Client: The target is an S-adenosylmethionine-dependent methyltransferase from Pseudomonadota.

Target sequence: MTTPATETVSPISQWYDMMTRMFPDQRLTFLNYGYLAQDSDFDWINDADLEQKCSVNLIRTLLGDSDLRGKKVLEIGSGRGGNCSYLARYTGAASVTGLDFCPAHIELCNRVHALPGLSFVGGDAMALPFADNEFDVVINIESSHCYPDLNTFGAEVQRVLKQDGRFFYADTMKGDNTSALSEPDSIGVDFFSNVLAQHQAMIEHARFKVEEHRDISDGVIRAFESQDGHLKHLLRSLVEEKKQQREPLPPEVWHAFDTMFHFFDDSGIKAYKNGHLAYKFWRLQKAA

Starting minibinder: STLQEKLKKIAENIKGKMEEVIEKDPEDKDVVEEFYEELEEIINNLENFSKKLKDLKDKYKDKIKNDLVGFLFDQLFHKLIMMYIMYLLQNA

Co-folded model of the target and the binder:
Amino acid sequence: MTTPATETVSPISQWYDMMTRMFPDQRLTFLNYGYLAQDSDFDWINDADLEQKCSVNLIRTLLGDSDLRGKKVLEIGSGRGGNCSYLARYTGAASVTGLDFCPAHIELCNRVHALPGLSFVGGDAMALPFADNEFDVVINIESSHCYPDLNTFGAEVQRVLKQDGRFFYADTMKGDNTSALSEPDSIGVDFFSNVLAQHQAMIEHARFKVEEHRDISDGVIRAFESQDGHLKHLLRSLVEEKKQQREPLPPEVWHAFDTMFHFFDDSGIKAYKNGHLAYKFWRLQKAA
Amino acid sequence: STLQEKLKKIAENIKGKMEEVIEKDPEDKDVVEEFYEELEEIINNLENFSKKLKDLKDKYKDKIKNDLVGFLFDQLFHKLIMMYIMYLLQNA
């Protein structure tokens, strides 16, 4: 058996592996879109988080006044570990486990996020490697649009949650003006494939109780428009450093970054403002 | 090739969605037909694909008037470039 011919490696994992080699340290730790309320202040934030304060503020906003002290917390889709690090440093959680499909993310996180009670596990959201009723809290941010079957995902979240456990769930999605034209995309890179109804169907199928549901698109727009503390400023600076070092990458990689920056600077802002995209979250509870 | 088949499938899928919009509001019909003719040539010959794709996007981005067609246009180019990158990373 030859390993390359019989092993399926996710193309998105290869993109993240390349990103991890380009940016191998803890300076780039959050990949979420960020959030700013109209009157956000940051008197509470640690200096180490200032470069991505909009990303920290999104997680904080998702959790709201929820008390995680002493809780066992799982993040599904932990990426570069920023959200998990936030949870371990700010919330008093007894333990935080990050699960991610990408092996390069797990290696990075184990190397840069060495905190008491924080661990990272490789795994598949469709078949979580955890026992029934193991976690008090599950968090999933900007990840479920990558999953092939939301109902299977929802059932696994329900299974690993304790009774009265809570599920904090957020993603960007197609907005009301494009929902009728939306369809699942089996090609694997449609970050905007899901419509509200698909998320609602998963929530209903898994029998979660809805404690709160919010559209936070206005705050995401505000973060995209911000002059500092957003992912786009940090990432643009890091990419420019790599260009100055003449990093030997295919030109298509640089074009992909340019597309991402255009999204943050212009086309994404327009899409949220005119209702082609929405950013929504839910605070959910496991049914008794 | 298999890559070209995947790129053509993406293009055909989004074209169908644009045509549903154009059927009710035809203001972008000629523009959409023009850029799809050029896009087909780019997909049929992958030399300098990402540069040609970017140049095509830049040529037409300000000519589309309907907001929903404009959103589908942006989605089309995002999907095409990401599929191509994933192909390159798999074959590096």

Consultant: All structures and changes in binding discussed here are predictions, not measurements.

Client: What does D67P/N91K do to the binder?

Consultant: It scores far below the starting design, which remains the incumbent. Both positions lie in helix 4. The backbone of D67 hydrogen-bonds to target H276, while N91 has no steady partner. Proline may disturb that backbone, but the candidate cannot be placed reliably, so the cause is uncertain.

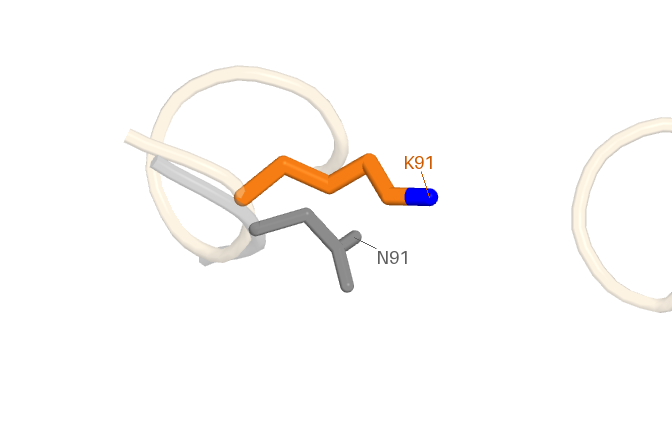
N91K laid onto the earlier pose, old side chain gray and new orange; target residues, blue in close-ups, are too distant to appear. Here and below, any dashes link polar atoms that lie close in one sampled model; the text counts only contacts that most of the models share.

Client: And D74N/L88V?

Consultant: This also scores far below the incumbent. In helix 4, D74 grazes target S267 and L88 rests against target E252. The shorter valine might lose that reach, though there is no trustworthy pose to show it.

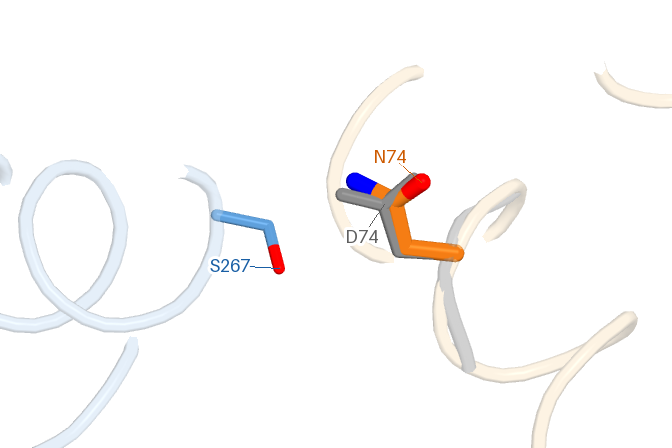
D74N laid onto the earlier pose, with target S267.

Client: How about F71M/D74Q?

Consultant: Far below again. F71, in helix 4, nestles among target T178, A271, H276 and L277. Flexible methionine may replace a flat ring poorly, but the candidate's placement is unresolved and D74Q could also contribute.

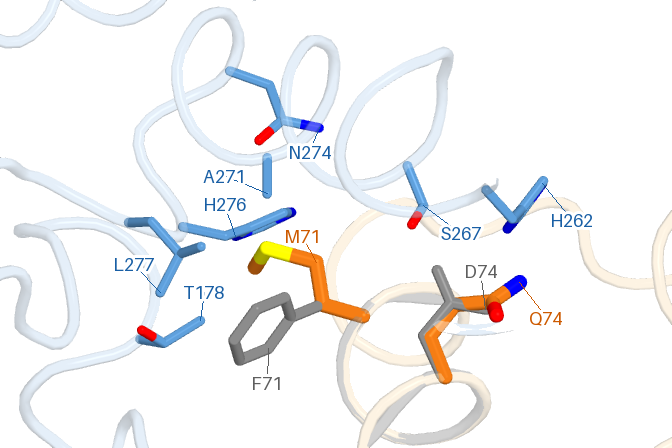
F71M/D74Q laid onto the earlier pose, with target residues including T178, S267, A271, H276 and L277.

Client: What comes of F71Y/M83Q/L89I?

Consultant: The candidate scores below the incumbent. Y71 keeps target A271 and L277, exchanging T178 and H276 for L181, F192 and F263. Further along helix 4, Q83 loses methionine's faint touch on target I187 and V189, while I89 settles against target Q14. Binder M86 also loses target V189. Reduced nonpolar packing on that loop may matter, but no mutation is isolated.

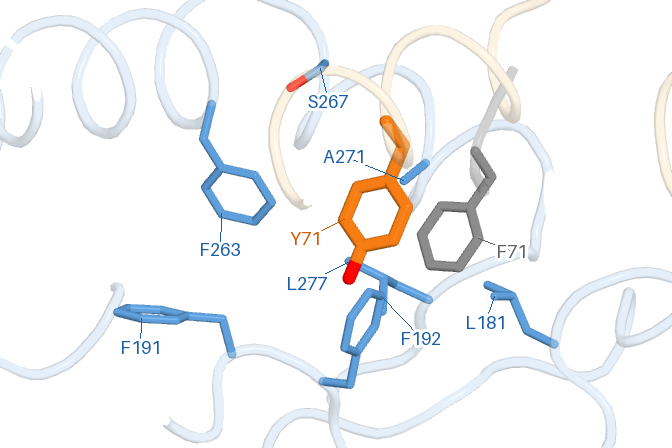
F71Y with target residues including L181, F192, F263, A271 and L277.

Client: And K57Y/F71Y/H78Y?

Consultant: It scores far above the incumbent and takes its place. In helix 3, K57 only brushes target H262, whereas Y57 hydrogen-bonds to it and lies against target T259. Y71 contacts target F263, A271 and L277, and position 78 in helix 4 moves from target F191 to T259 and M260. Binder K54 gains a salt bridge to target D258. Tyrosine's broad ring and hydroxyl plausibly suit this partly polar target helix, though the credit belongs to the set.

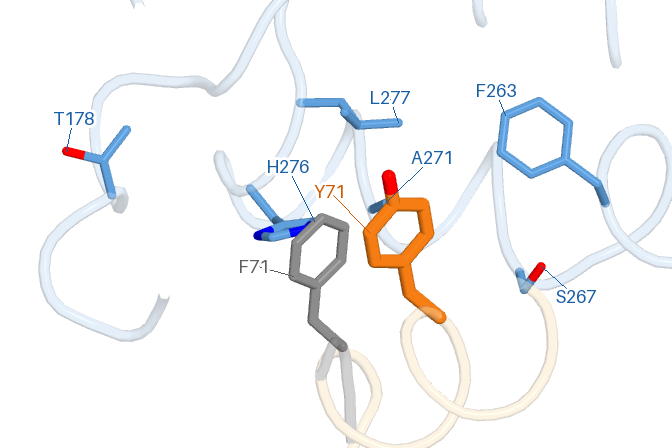
F71Y with target T178, F263, S267, A271, H276 and L277.

Client: Where does K54H/Y57A/L68F land?

Consultant: Far below the new incumbent. In helix 3, H54 still meets target H255 but loses the bridge to D258, and A57 gives up target T259 and H262. F68, in helix 4, touches target H276 as leucine does. The helix 3 losses seem the likeliest cause.

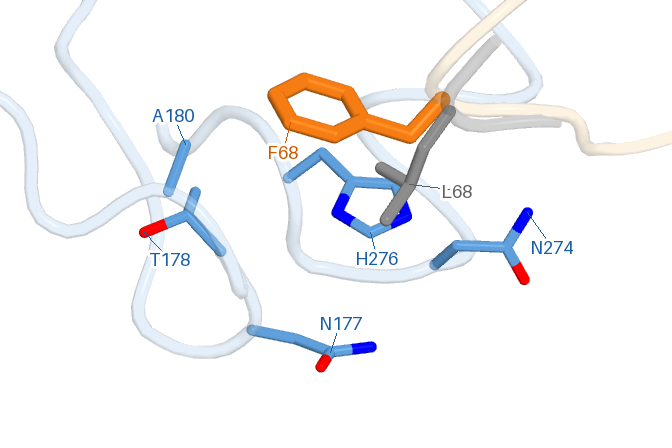
L68F with target N177, T178, A180, N274 and H276.

Client: What about K54E/Y78L?

Consultant: That pair scores below the incumbent. E54 puts a negative charge beside target D258, turning a salt bridge into probable repulsion. L78 keeps target M260 but trades T259 for A256. Either mutation could be responsible.

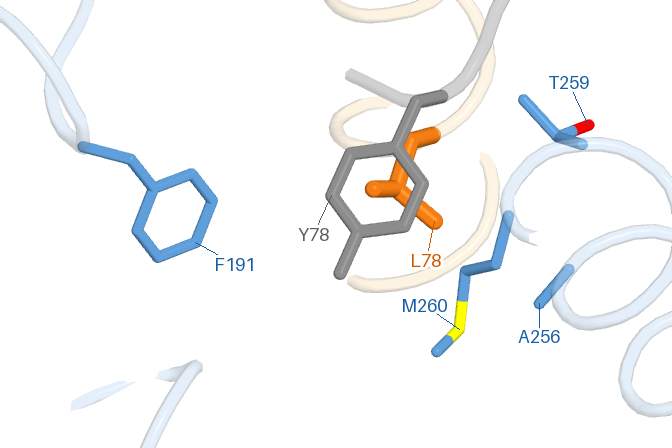
Y78L with target F191, A256, T259 and M260.

Client: And E41K/M82I/M83I/M86I?

Consultant: It too scores below. Position 41, in helix 2, has no steady contact either way. In helix 4, I82 retains target W15, I83 loses a slight touch on target I187, and I86 keeps target P11 while swapping V189 for Q14. Branched isoleucine may follow this surface less well than pliable methionine.

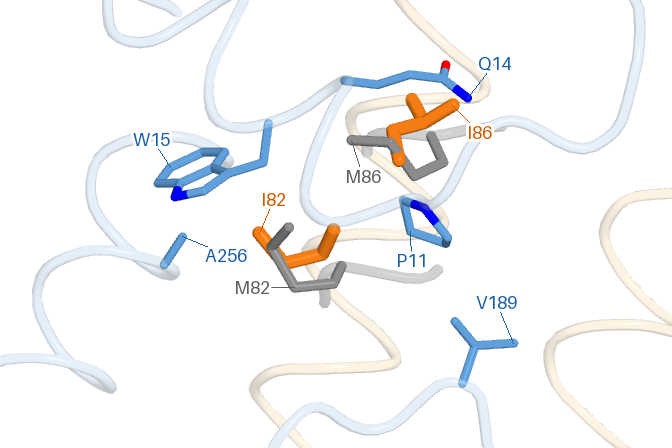
M82I/M86I with target P11, Q14, W15, V189 and A256.

Client: How does K24P/L72M/Y78L/L88F fare?

Consultant: It scores far below the incumbent. Contacts thin along helix 4: M72 hardly reaches target L181, L78 meets target A256 instead of T259 and M260, and F88 leaves target E252. P24 loses only a glancing contact with target S179, but proline may also distort helix 1.

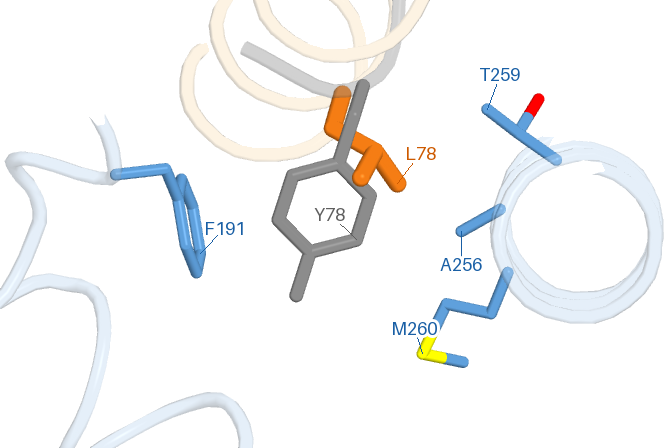
Y78L with target F191, A256, T259 and M260.

Client: And L68M/L88S?

Consultant: The score falls below the incumbent's. M68 keeps target H276 and adds L181, but small, polar S88 loses target E252, and binder M86 slips off target V189. Those losses may outweigh the added contact.

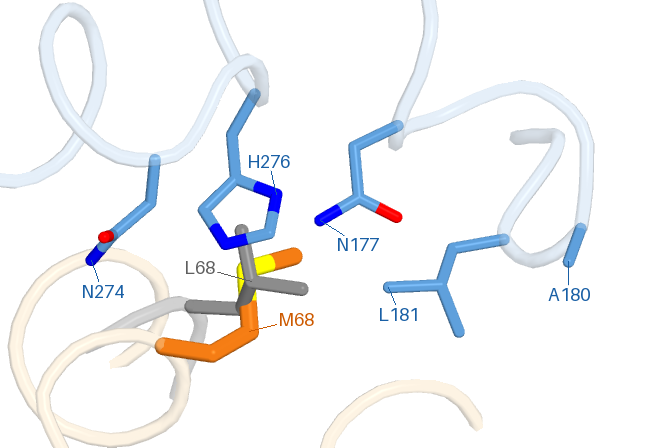
L68M with target N177, A180, L181, N274 and H276.

Client: What happens with D67E/D74N?

Consultant: This candidate scores above the incumbent and is carried forward. Position 67 moves from target K270 to a backbone hydrogen bond with target H276. N74 stays against target S267 but lacks aspartate's hydrogen bonds to it and to H262. The pose shifts: binder E20 gains a hydrogen bond to target S182, and binder K54 loses its salt bridge. The benefit may come from this overall resettling, since the local contacts do not explain it. D74N is evidently tolerable here, despite its earlier showing alongside L88V.

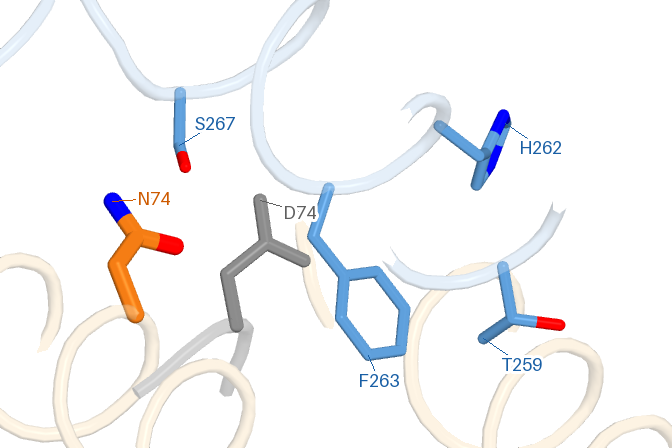
D74N with target T259, H262, F263 and S267.

Client: And N13S/K54Y/E67D?

Consultant: It scores about level, so the incumbent stays. S13, in helix 1, turns a faint contact with target D185 into a hydrogen bond. Y54 adds target T259 to H262, while the shorter D67 loses the bond to target H276. Gains and losses may cancel.

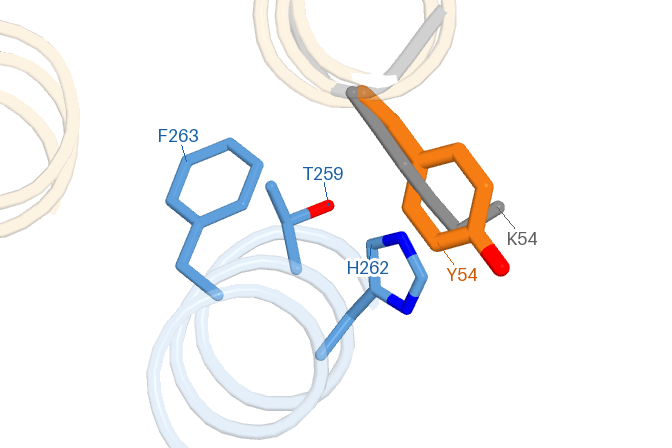
K54Y with target T259, H262 and F263.

Client: What about S1P/Q4K/G70T/L89W?

Consultant: It scores above the incumbent and replaces it. Where L89 reaches only target M22, W89 spreads across M18, R21, M22 and L249. T70, also in helix 4, adds a contact with target H276 that glycine lacks. Positions 1 and 4 have no steady partners before or after. The large indole covering a mostly nonpolar patch is an appealing explanation, though its share cannot be separated.

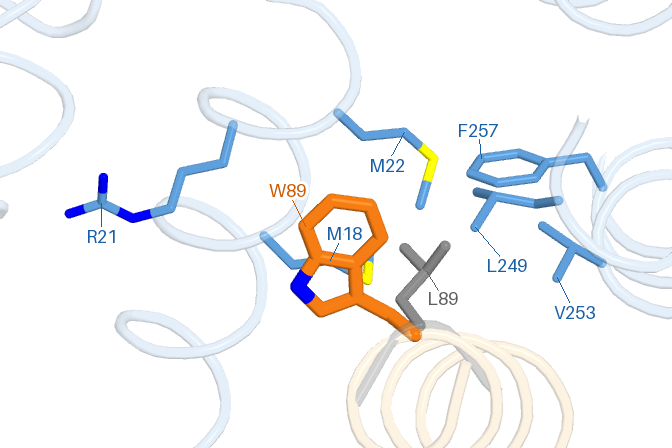
L89W with target M18, R21, M22, L249, V253 and F257.

Client: How does I10V/K17L/F77N compare?

Consultant: It scores far below. In the incumbent's helix 1, I10 lies against target I187 and G188, and K17 skims target S182 and E183; F77, in helix 4, meets target F263. Shrinking one hydrophobic side chain and making another polar could weaken both patches, but the candidate has no dependable pose.

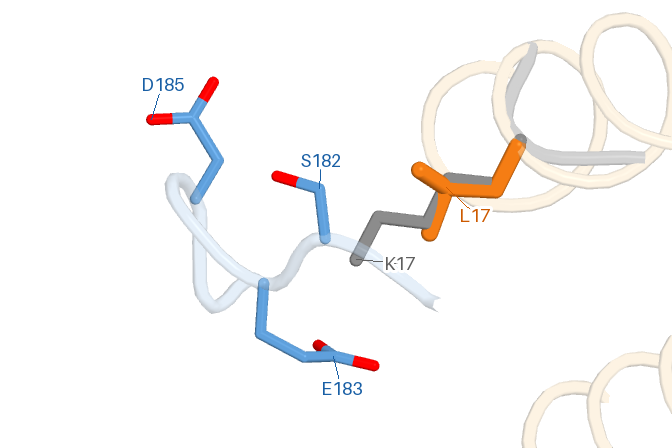
K17L laid onto the earlier pose, with target S182, E183 and D185.

Client: And D58E/Q90E?

Consultant: The score is essentially unchanged, and the incumbent is kept. E58, in helix 3, preserves the hydrogen bond to target H262 but approaches the like charge of target D266. Position 90, in helix 4, only grazes target Q14 in either form.

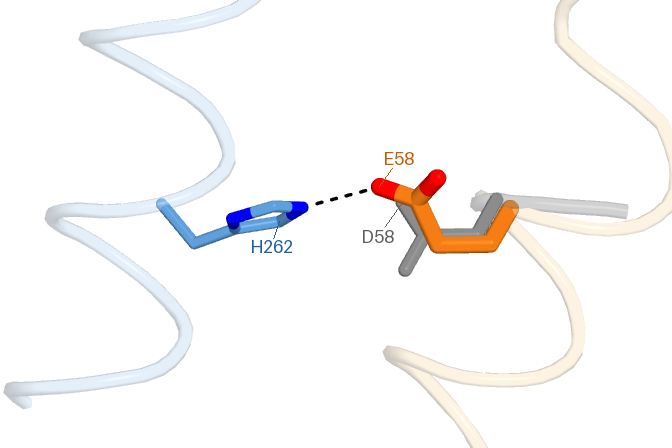
D58E with target H262.

Client: What does L53F/E67I/I81K give?

Consultant: A score far below the incumbent's. I81, in helix 4, sits among target A256, T259, M260 and F263; K81 merely brushes target I187, with the binder in a different pose. F53, in helix 3, loses leucine's contact with target F263, and I67 exchanges target H276 for T178. A charge in that largely nonpolar site plausibly forces the move, although the other mutations may contribute.

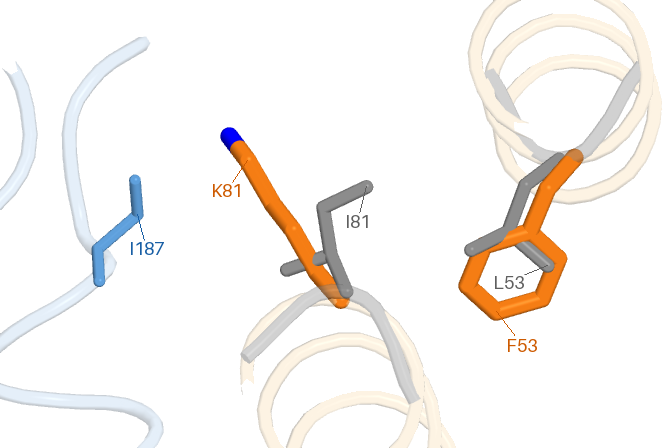
L53F/I81K with target I187, the old binder laid onto the new pose.

Client: And N13G/Y57A/E67Y/A92M?

Consultant: This scores far below as well. In the incumbent, N13 touches target I187, Y57 leans on target F263, E67 hydrogen-bonds to target H276, and terminal A92 skims target L249 and P250. The new contacts cannot be modelled with confidence. Losing the Y57 ring and putting glycine in a helix are both reasonable suspects.

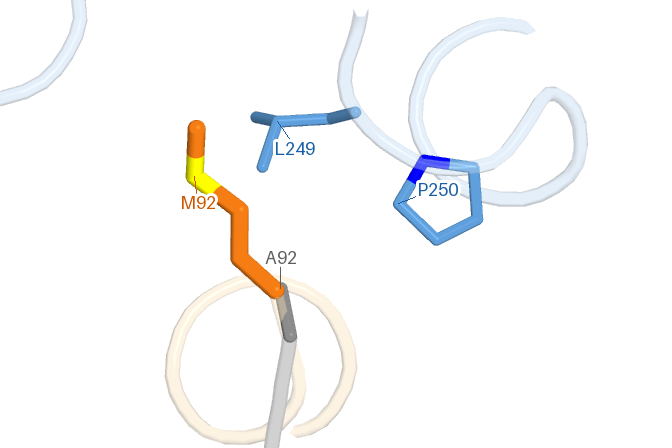
A92M laid onto the earlier pose, with target L249 and P250.

Client: Which design is best overall?

Consultant: The one carrying S1P/Q4K/K57Y/D67E/G70T/F71Y/D74N/H78Y/L89W. It scores far above the start, and its interface is predicted with confidence.

Final sequence: PTLKEKLKKIAENIKGKMEEVIEKDPEDKDVVEEFYEELEEIINNLENFSKKLKDLYDKYKDKIKNELVTYLFNQLFYKLIMMYIMYLWQNA

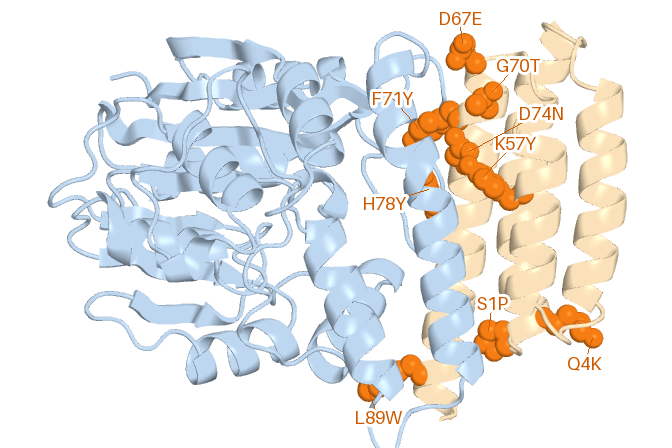
The final complex, target pale blue and binder pale orange, with side chains that differ from the start as orange spheres.

Client: So what does this target want from a binder?

Consultant: The predictions favor a broad hydrophobic face on helix 4. Binder I81, M82, I85 and M86 cover a surface that includes target W15, M18, V189, A256 and M260. Tryptophan at 89 extends that cover to target M22 and L249, and leucine at 88 fits against target E252 and V253. Binder L53 and the aromatic Y57, F77 and Y78 gather around target F263, while Y71 lies against target T178, L181 and H276. From helix 1, I10 supplies nonpolar contact with target I187.

Around this core, the models favor matched polar partners: binder E67 with target H276, an acid at 58 with target H262, S50 and Y84 with target E252, and K61 and K79 with target D266 and D190 respectively.

They disfavor candidates with a charge at 81, a lost ring at 57, 71, 77 or 78, a replacement for L88, isoleucines in place of the helix 4 methionines, or proline within a helix. Because every candidate combines mutations, these preferences for single positions remain inferences.